# Mutating a nanobody against a polymerase beta nucleotidyltransferase domain-containing protein

The site on this polymerase beta nucleotidyltransferase domain-containing protein posed a mixed chemical problem. Its helices and strands presented greasy side chains among charged and polar ones, so a binder had to cover the former without stranding the latter.

Target sequence: MTKTKIQQIKRKVVPVLRKHGVKRASIFGSYVRGEEDQKSDIDLLVDLKDNMSLLDFIGLKQEVEEVLGKKVDLVEYQTVKPLLRKEILSDNVQIL

Starting nanobody: EVQLVESGGGLVQAGGSLRLSCVASGITDGLDNMAWYRQPPGNERDWVATIWWDEIVYADSVKGRFTVSRDNAKNTLYLQMNSLEPEDTATYYCWDASNGIWGQGTLVTVSS

Predicted starting complex, target first:
Amino acid sequence: MTKTKIQQIKRKVVPVLRKHGVKRASIFGSYVRGEEDQKSDIDLLVDLKDNMSLLDFIGLKQEVEEVLGKKVDLVEYQTVKPLLRKEILSDNVQIL
Amino acid sequence: EVQLVESGGGLVQAGGSLRLSCVASGITDGLDNMAWYRQPPGNERDWVATIWWDEIVYADSVKGRFTVSRDNAKNTLYLQMNSLEPEDTATYYCWDASNGIWGQGTLVTVSS
């Protein structure tokens, strides 16, 4: 992983996140650790203070995948069990 | 430009306490996603704790002994380390995940 790759992802994704009302977001997982390959999903953490509908969440995921041209594992922070939160936050880069 | 400067490291006996500071310059938006890491001598850098907005998470090895806090008015991140053990000996670094910036580190040595 390089800072340049993360910045490229950020430039493409942040406008989409803002369009859907997302206020807080981070990249985590293999892309942060530099362990990604061509088939790796991009792990994206979003924090939604107000609940987003299921249809809105699916639409967000699809649009993010379209701008990135890759599969995205889209994770909502408040639905993650506390134990898993520390693992996610141990290797995160804030984008929004 | 954003810069991070850690301080407060030193030599301490096992069971003792230290408070580390990380002063951030050039940040205007507060300390929204910050972390502490440590690198024991001859080992890889290990995660210690993260502040993510209003939530703080700790590595299991330090939970209950270390406390992270911040003072946004002073742009300073703190790590209060209690009940120190020799295994806590490391260079401690602060990390600003929003800007991708590491500090230079401060050495903590815990003697038995």

Structures and the effects of mutations were all inferred by computation, not measured. Numbering is sequential along each chain rather than by an antibody scheme. All mutations were in the binder, each mutant being built on and compared with the incumbent, the best design so far.

## 1. D32->N and W52->Y

D32 in CDR1 grazed target Q94. W52 in CDR2 hydrogen-bonded to target S26 and lay against L45, D47, Y77 and L89. The mutant's predicted affinity exceeded that of the starting design, and both mutations were kept.

N32 made no stable contact, Y52 retained only target Y77 and L89, and binder N33 gained a hydrogen bond to target Q94. The smaller ring may have let the loops settle better, though neither mutation was tested alone.

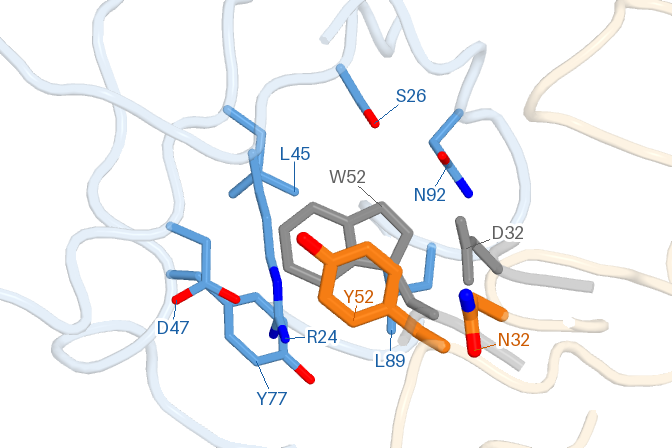
W52->Y and D32->N near target S26, Y77 and L89, with old side chains gray, new ones orange and target residues blue. The close-ups each come from a single predicted structure, whose polar contacts are dashed; the text follows the consensus of the predictions, so the two can differ.

## 2. E55->Q and V57->I

In CDR2, E55 hydrogen-bonded to target Y77 and formed a salt bridge with R85, while V57 rested on target K86 and L89. The computed verdict was weaker binding, and the incumbent stayed.

Q55 kept the hydrogen bond but lost the salt bridge, a plausible cost of removing its charge. I57 touched the same residues as valine, while binder T50 stopped packing against target L89.

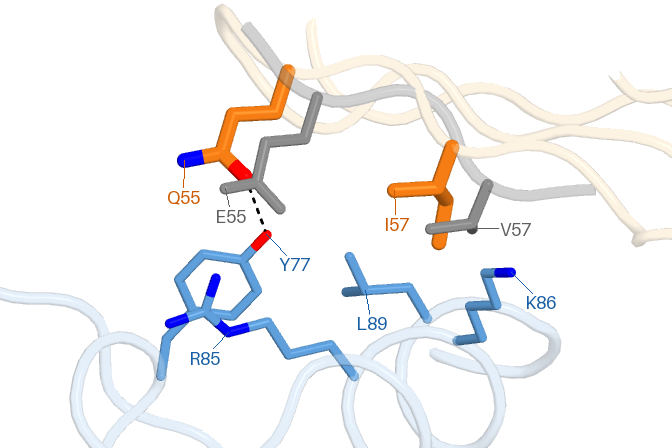
V57->I and E55->Q beside target Y77, R85, K86 and L89.

## 3. T50->S and E55->W

T50 in CDR2 packed against target L89 and hydrogen-bonded to its backbone; E55 held target Y77 and R85. With both replaced, predicted binding was far poorer.

No reliable complex emerged. Serine lacked threonine's methyl group and tryptophan could not pair with arginine as a carboxylate does, so either might have been responsible.

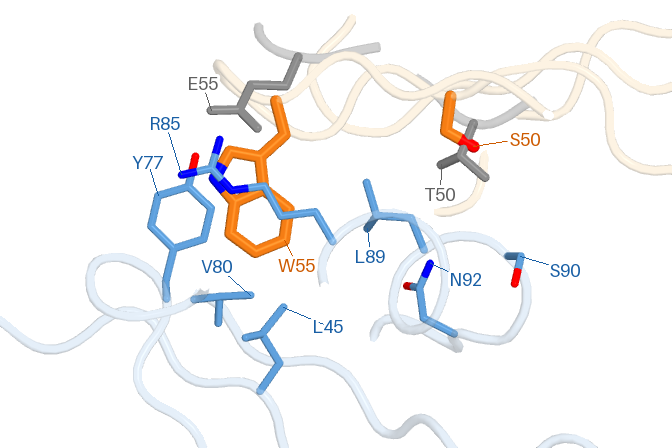
E55->W and T50->S near target Y77, R85 and L89.

## 4. E55->R and A97->R

E55 paired with target R85. A97 in CDR3 sat against target N92 and shared a backbone-to-backbone hydrogen bond with Q94. The two arginines hurt predicted binding badly.

The binder's placement became uncertain. R55 would have faced a like charge, and R97 may have been too large for such a close backbone approach.

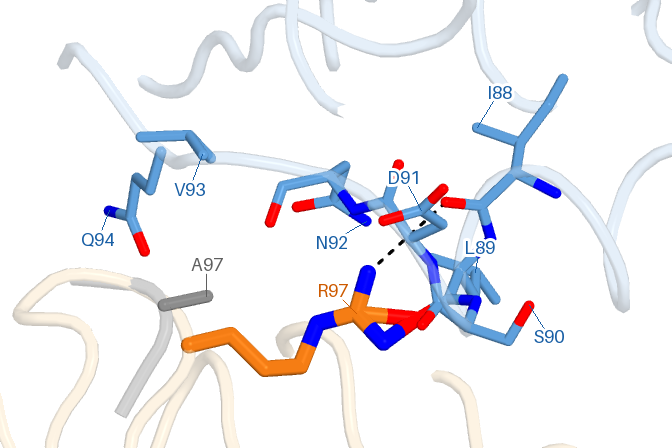
A97->R beside target N92, V93 and Q94.

## 5. Y52->H and A97->M

Y52 lay on target Y77 and L89, and A97 adjoined target N92 and Q94. With these mutations applied, modelled binding went down sharply.

No dependable geometry was obtained. Histidine offered less hydrophobic surface, and methionine might have crowded the backbone pairing.

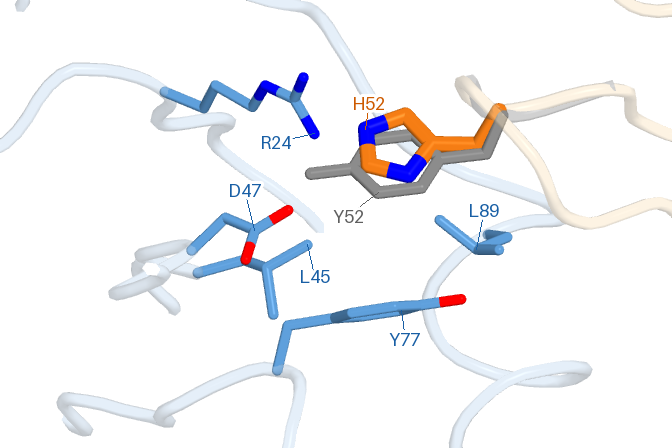
Y52->H, laid onto the earlier design's pose, near target Y77 and L89.

## 6. Y52->W and A97->V

This mutant restored tryptophan where Y52 met target Y77 and L89, and added branching at A97, next to target N92. Together they severely impaired predicted binding.

The pose was unresolved. Tryptophan had been accommodated in the starting design, which cast suspicion on valine without isolating it.

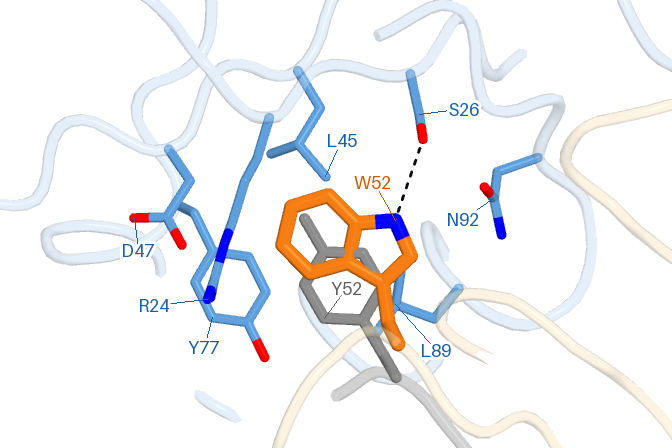
Y52->W among target S26, L45, Y77 and L89.

## 7. W53->Y and S98->V

W53 in CDR2 leaned on target R24, and S98 in CDR3 hydrogen-bonded to target Q94. Predicted affinity surpassed the incumbent's, and both mutations were carried forward.

Y53 stayed on R24 and added a hydrogen bond to Q94, against which V98 now packed. Binder Y58 gained a backbone hydrogen bond to target K86. Tyrosine apparently took over serine's polar role, leaving valine to supply nonpolar contact.

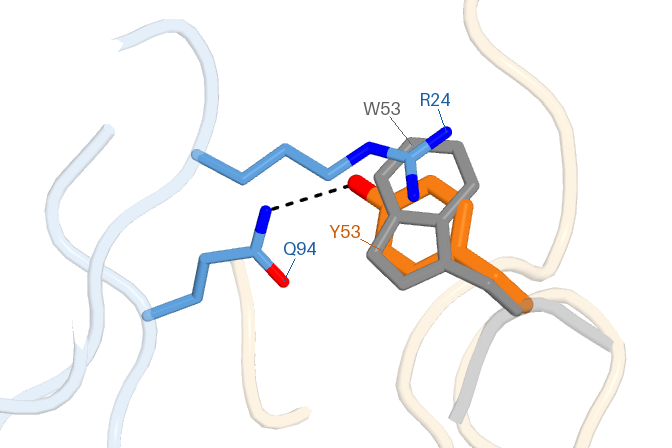
W53->Y beside target R24 and Q94.

## 8. N33->L and Y53->F

N33 in CDR1 hydrogen-bonded to target N92 and Q94; Y53 covered target R24 and also bonded to Q94. Predicted binding came out much worse.

No trustworthy pose was found. Both mutations removed hydrogen-bonding groups, probably leaving the target's amides without partners.

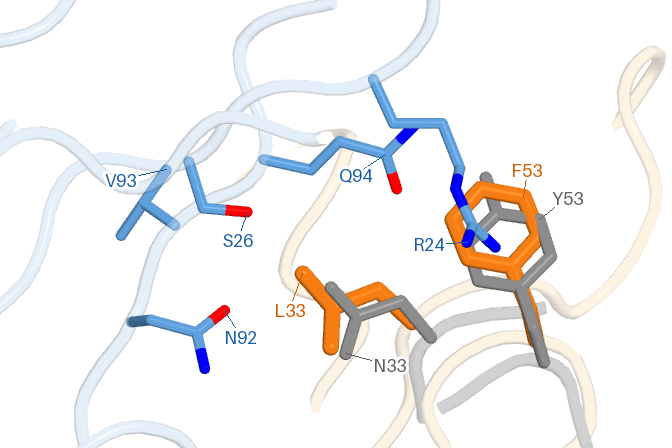
N33->L and Y53->F near target R24, N92 and Q94.

## 9. Y52->N and Y53->M

In this incumbent, Y52 hydrogen-bonded to target D47 besides touching Y77 and L89, while Y53 spanned target R24 and Q94. With both exchanged, binding was expected to be much poorer.

The complex could not be placed reliably. Losing adjacent aromatic rings presumably removed much of CDR2's packing surface.

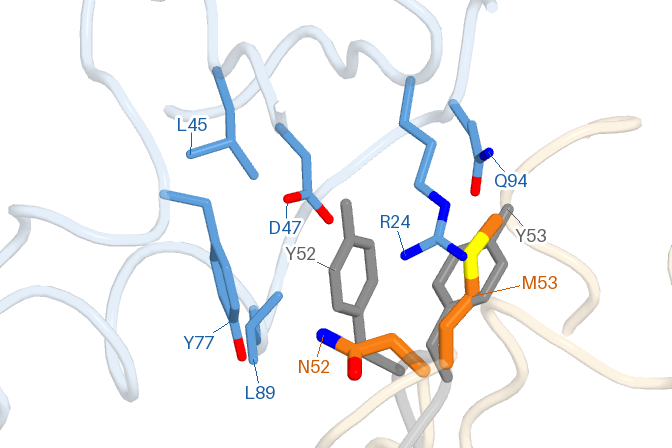
Y52->N and Y53->M, laid onto the earlier design's pose, near target R24, Y77, L89 and Q94.

## 10. Y53->D and A97->H

Y53 contacted target R24 and Q94, and A97 lay against target N92 and Q94. The double change did heavy damage to predicted binding.

No convincing arrangement resulted. Aspartate could complement arginine's charge but not cover it as a ring could, and histidine again enlarged position 97.

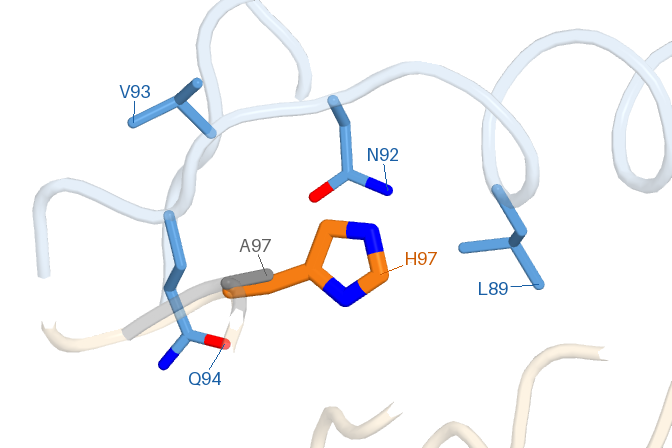
A97->H beside target L89, N92 and Q94.

## 11. Y52->V and E55->M

Y52 touched target D47, Y77 and L89; E55 engaged target Y77 and R85. Once both were mutated, computed binding fell steeply.

The docking was uncertain. These nonpolar replacements probably sacrificed both the ring's reach and the salt bridge.

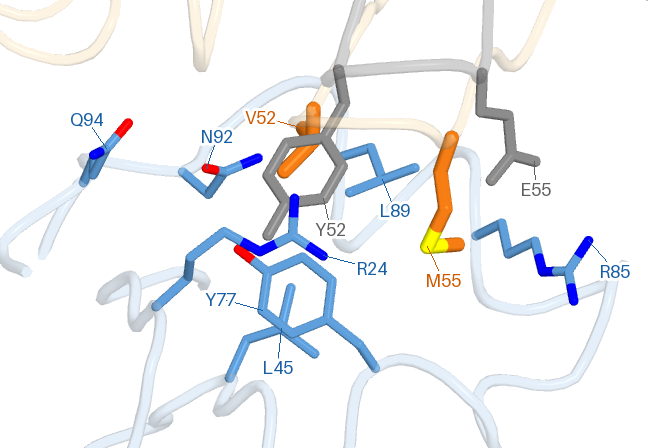
Y52->V and E55->M near target Y77, R85 and L89.

## 12. Y53->A and Y58->K

Y53 bridged target R24 and Q94, while the backbone of Y58 in CDR2 hydrogen-bonded to target K86. These mutations greatly weakened predicted binding.

A53 only brushed R24, and K58 scarcely reached K86. Binder Y52 gained packing against target R24, L45 and D47, evidently too little to compensate. Lost ring contact and repulsion between lysines were both plausible causes.

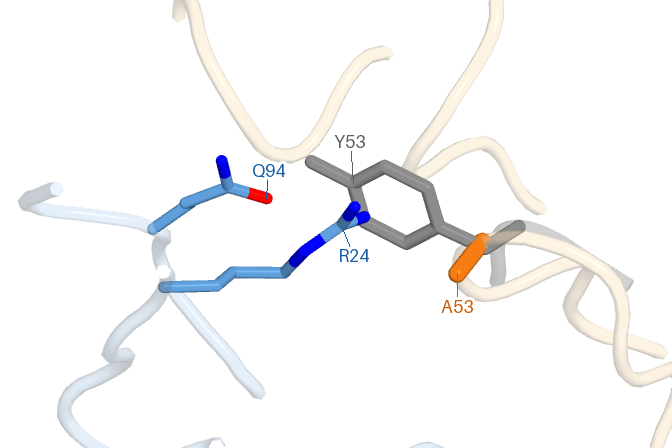
Y53->A beside target R24 and Q94.

## 13. Y52->W and V98->S

Y52 met target D47, Y77 and L89, and V98 packed against target Q94. With both returned to their starting identities, predicted affinity trailed the incumbent's by a wide margin.

No reliable pose remained, although both residues had made hydrogen bonds in the starting design. Their value seemed to depend on their neighbors, and the contacts did not explain the size of the loss.

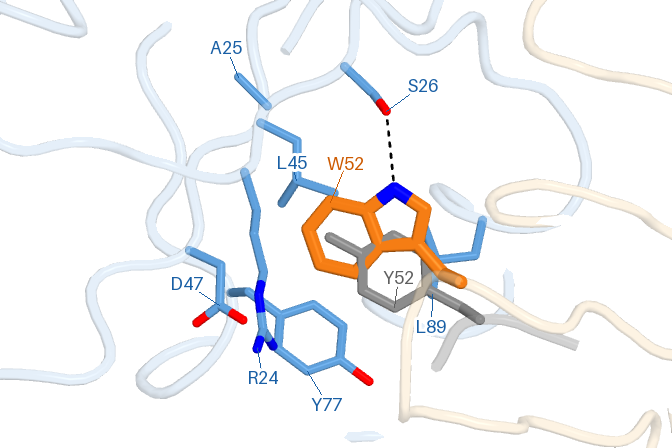
Y52->W near target S26, D47, Y77 and L89.

## 14. N33->E and Y58->R

N33 bonded to target N92 and Q94, and the Y58 backbone to target K86. The modelled verdict was much weaker binding.

The binder had no well-defined position. Glutamate was longer than asparagine and lacked its hydrogen-bond donor, while arginine may have been repelled by K86.

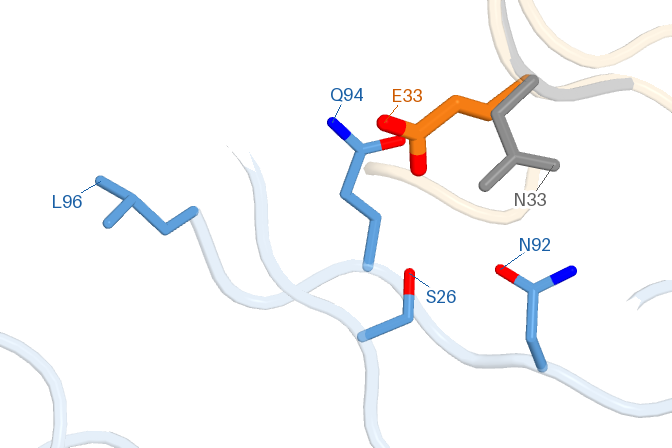
N33->E, laid onto the earlier design's pose, near target N92 and Q94.

## 15. Y58->D and G100->I

Y58 reached target K86 through its backbone, and G100 in CDR3 made only glancing contact with target K3. With both mutations made, predicted binding was better, and the mutant became the incumbent.

I100 packed against target K3, I6 and V93 and formed a backbone hydrogen bond to K3. D58 preserved the bond to K86, although binder K63 now lay near that like charge. The added hydrophobic contact was a likely contributor, and aspartate may have suited the positive surroundings.

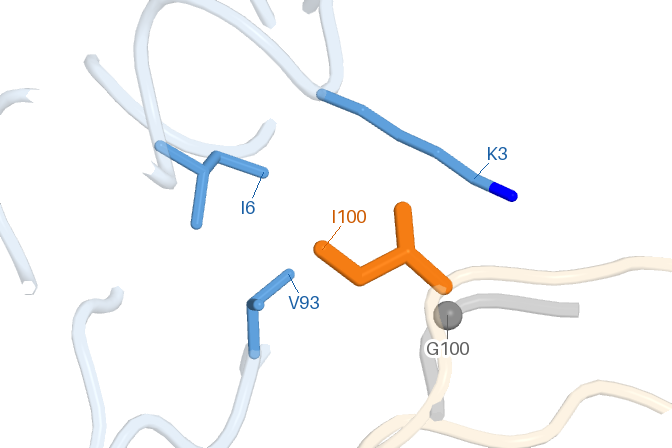
G100->I beside target K3, I6 and V93.

## 16. T50->D and Y52->R

T50 bonded to the backbone of target L89 and packed on that residue, while Y52 covered target L89 and Y77. The pair was computed to hurt binding severely.

No credible complex formed. Burying two charges against this largely hydrophobic patch was probably costly.

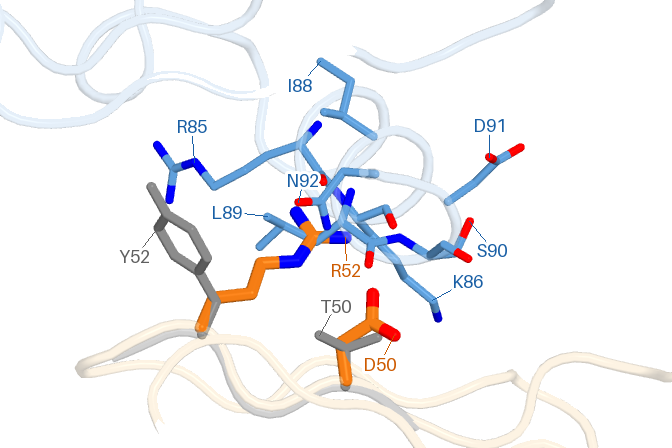
Y52->R and T50->D, laid onto the earlier design's pose, near target R85, L89 and S90.

## 17. Y53->E and A59->Y

Y53 engaged target R24 and Q94, whereas A59 in CDR2 skimmed target K86. With these substitutions, predicted binding dropped a long way.

E53 packed against R24 and formed a salt bridge with it but lost the bond to Q94. Y59 found no lasting contact. Charge pairing apparently could not replace tyrosine's dual role, though Y59 may have shared the blame.

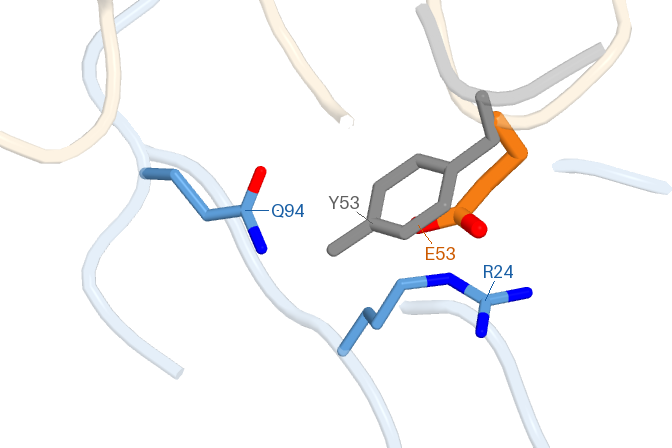
Y53->E beside target R24 and Q94.

## 18. E55->Y and D58->F

E55 held target Y77 and R85, and the D58 backbone bonded to target K86. Introducing the two aromatics impaired predicted binding, so the incumbent stood.

Y55 packed against Y77 without either polar interaction, and F58 hardly touched K86. Binder Y52 lost contact with target Y77, while binder K63 no longer sat near K86. Removing two acids from a basic surface probably outweighed that relief.

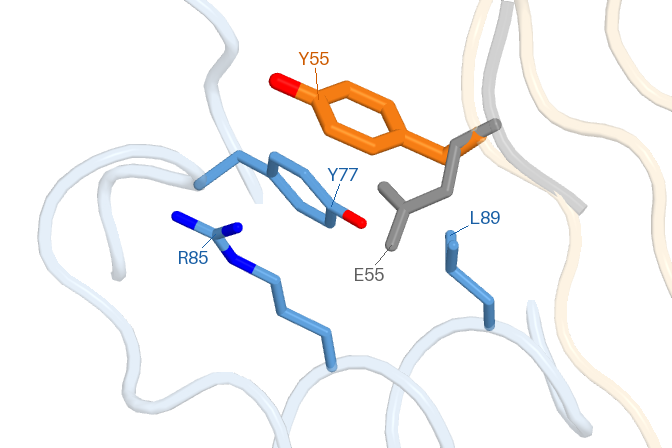
E55->Y near target Y77, R85 and L89.

## The resulting design

The best design was mutant 15, carrying D32->N, W52->Y, W53->Y, Y58->D, S98->V and G100->I. Its interface was modelled with confidence, and its predicted binding was far better than the starting design's.

Final nanobody: EVQLVESGGGLVQAGGSLRLSCVASGITDGLNNMAWYRQPPGNERDWVATIYYDEIVDADSVKGRFTVSRDNAKNTLYLQMNSLEPEDTATYYCWDAVNIIWGQGTLVTVSS

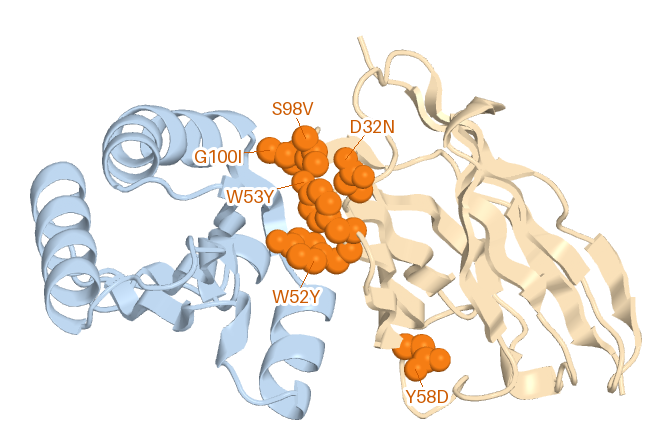
The whole final complex, with the target pale blue, the binder pale orange and side chains differing from the start as orange spheres.

## What the predictions favored

Because mutations came in pairs, preferences at single positions remained inferences. Around target Y77 and L89, the predictions favored binder Y52, T50 and V57, with framework W47 and Y37 holding the neighboring K86 and S90. A second hydrophobic contact, at target K3, I6 and V93, suited isoleucine at binder position 100.

Target N92 and Q94 were best served by the amide of binder N33, a small A97 allowing backbone pairing, nonpolar V98, and Y53, which combined a hydrogen bond with packing on target R24. Target R85 and K86 favored acids: binder E55 and D60 made salt bridges, while D58 bonded through its backbone.

The predictions argued against removing the charge at binder position 55, placing basic residues at 55 or 58, enlarging 97, burying charges at 50 and 52, or giving up N33 or either tyrosine at 52 and 53.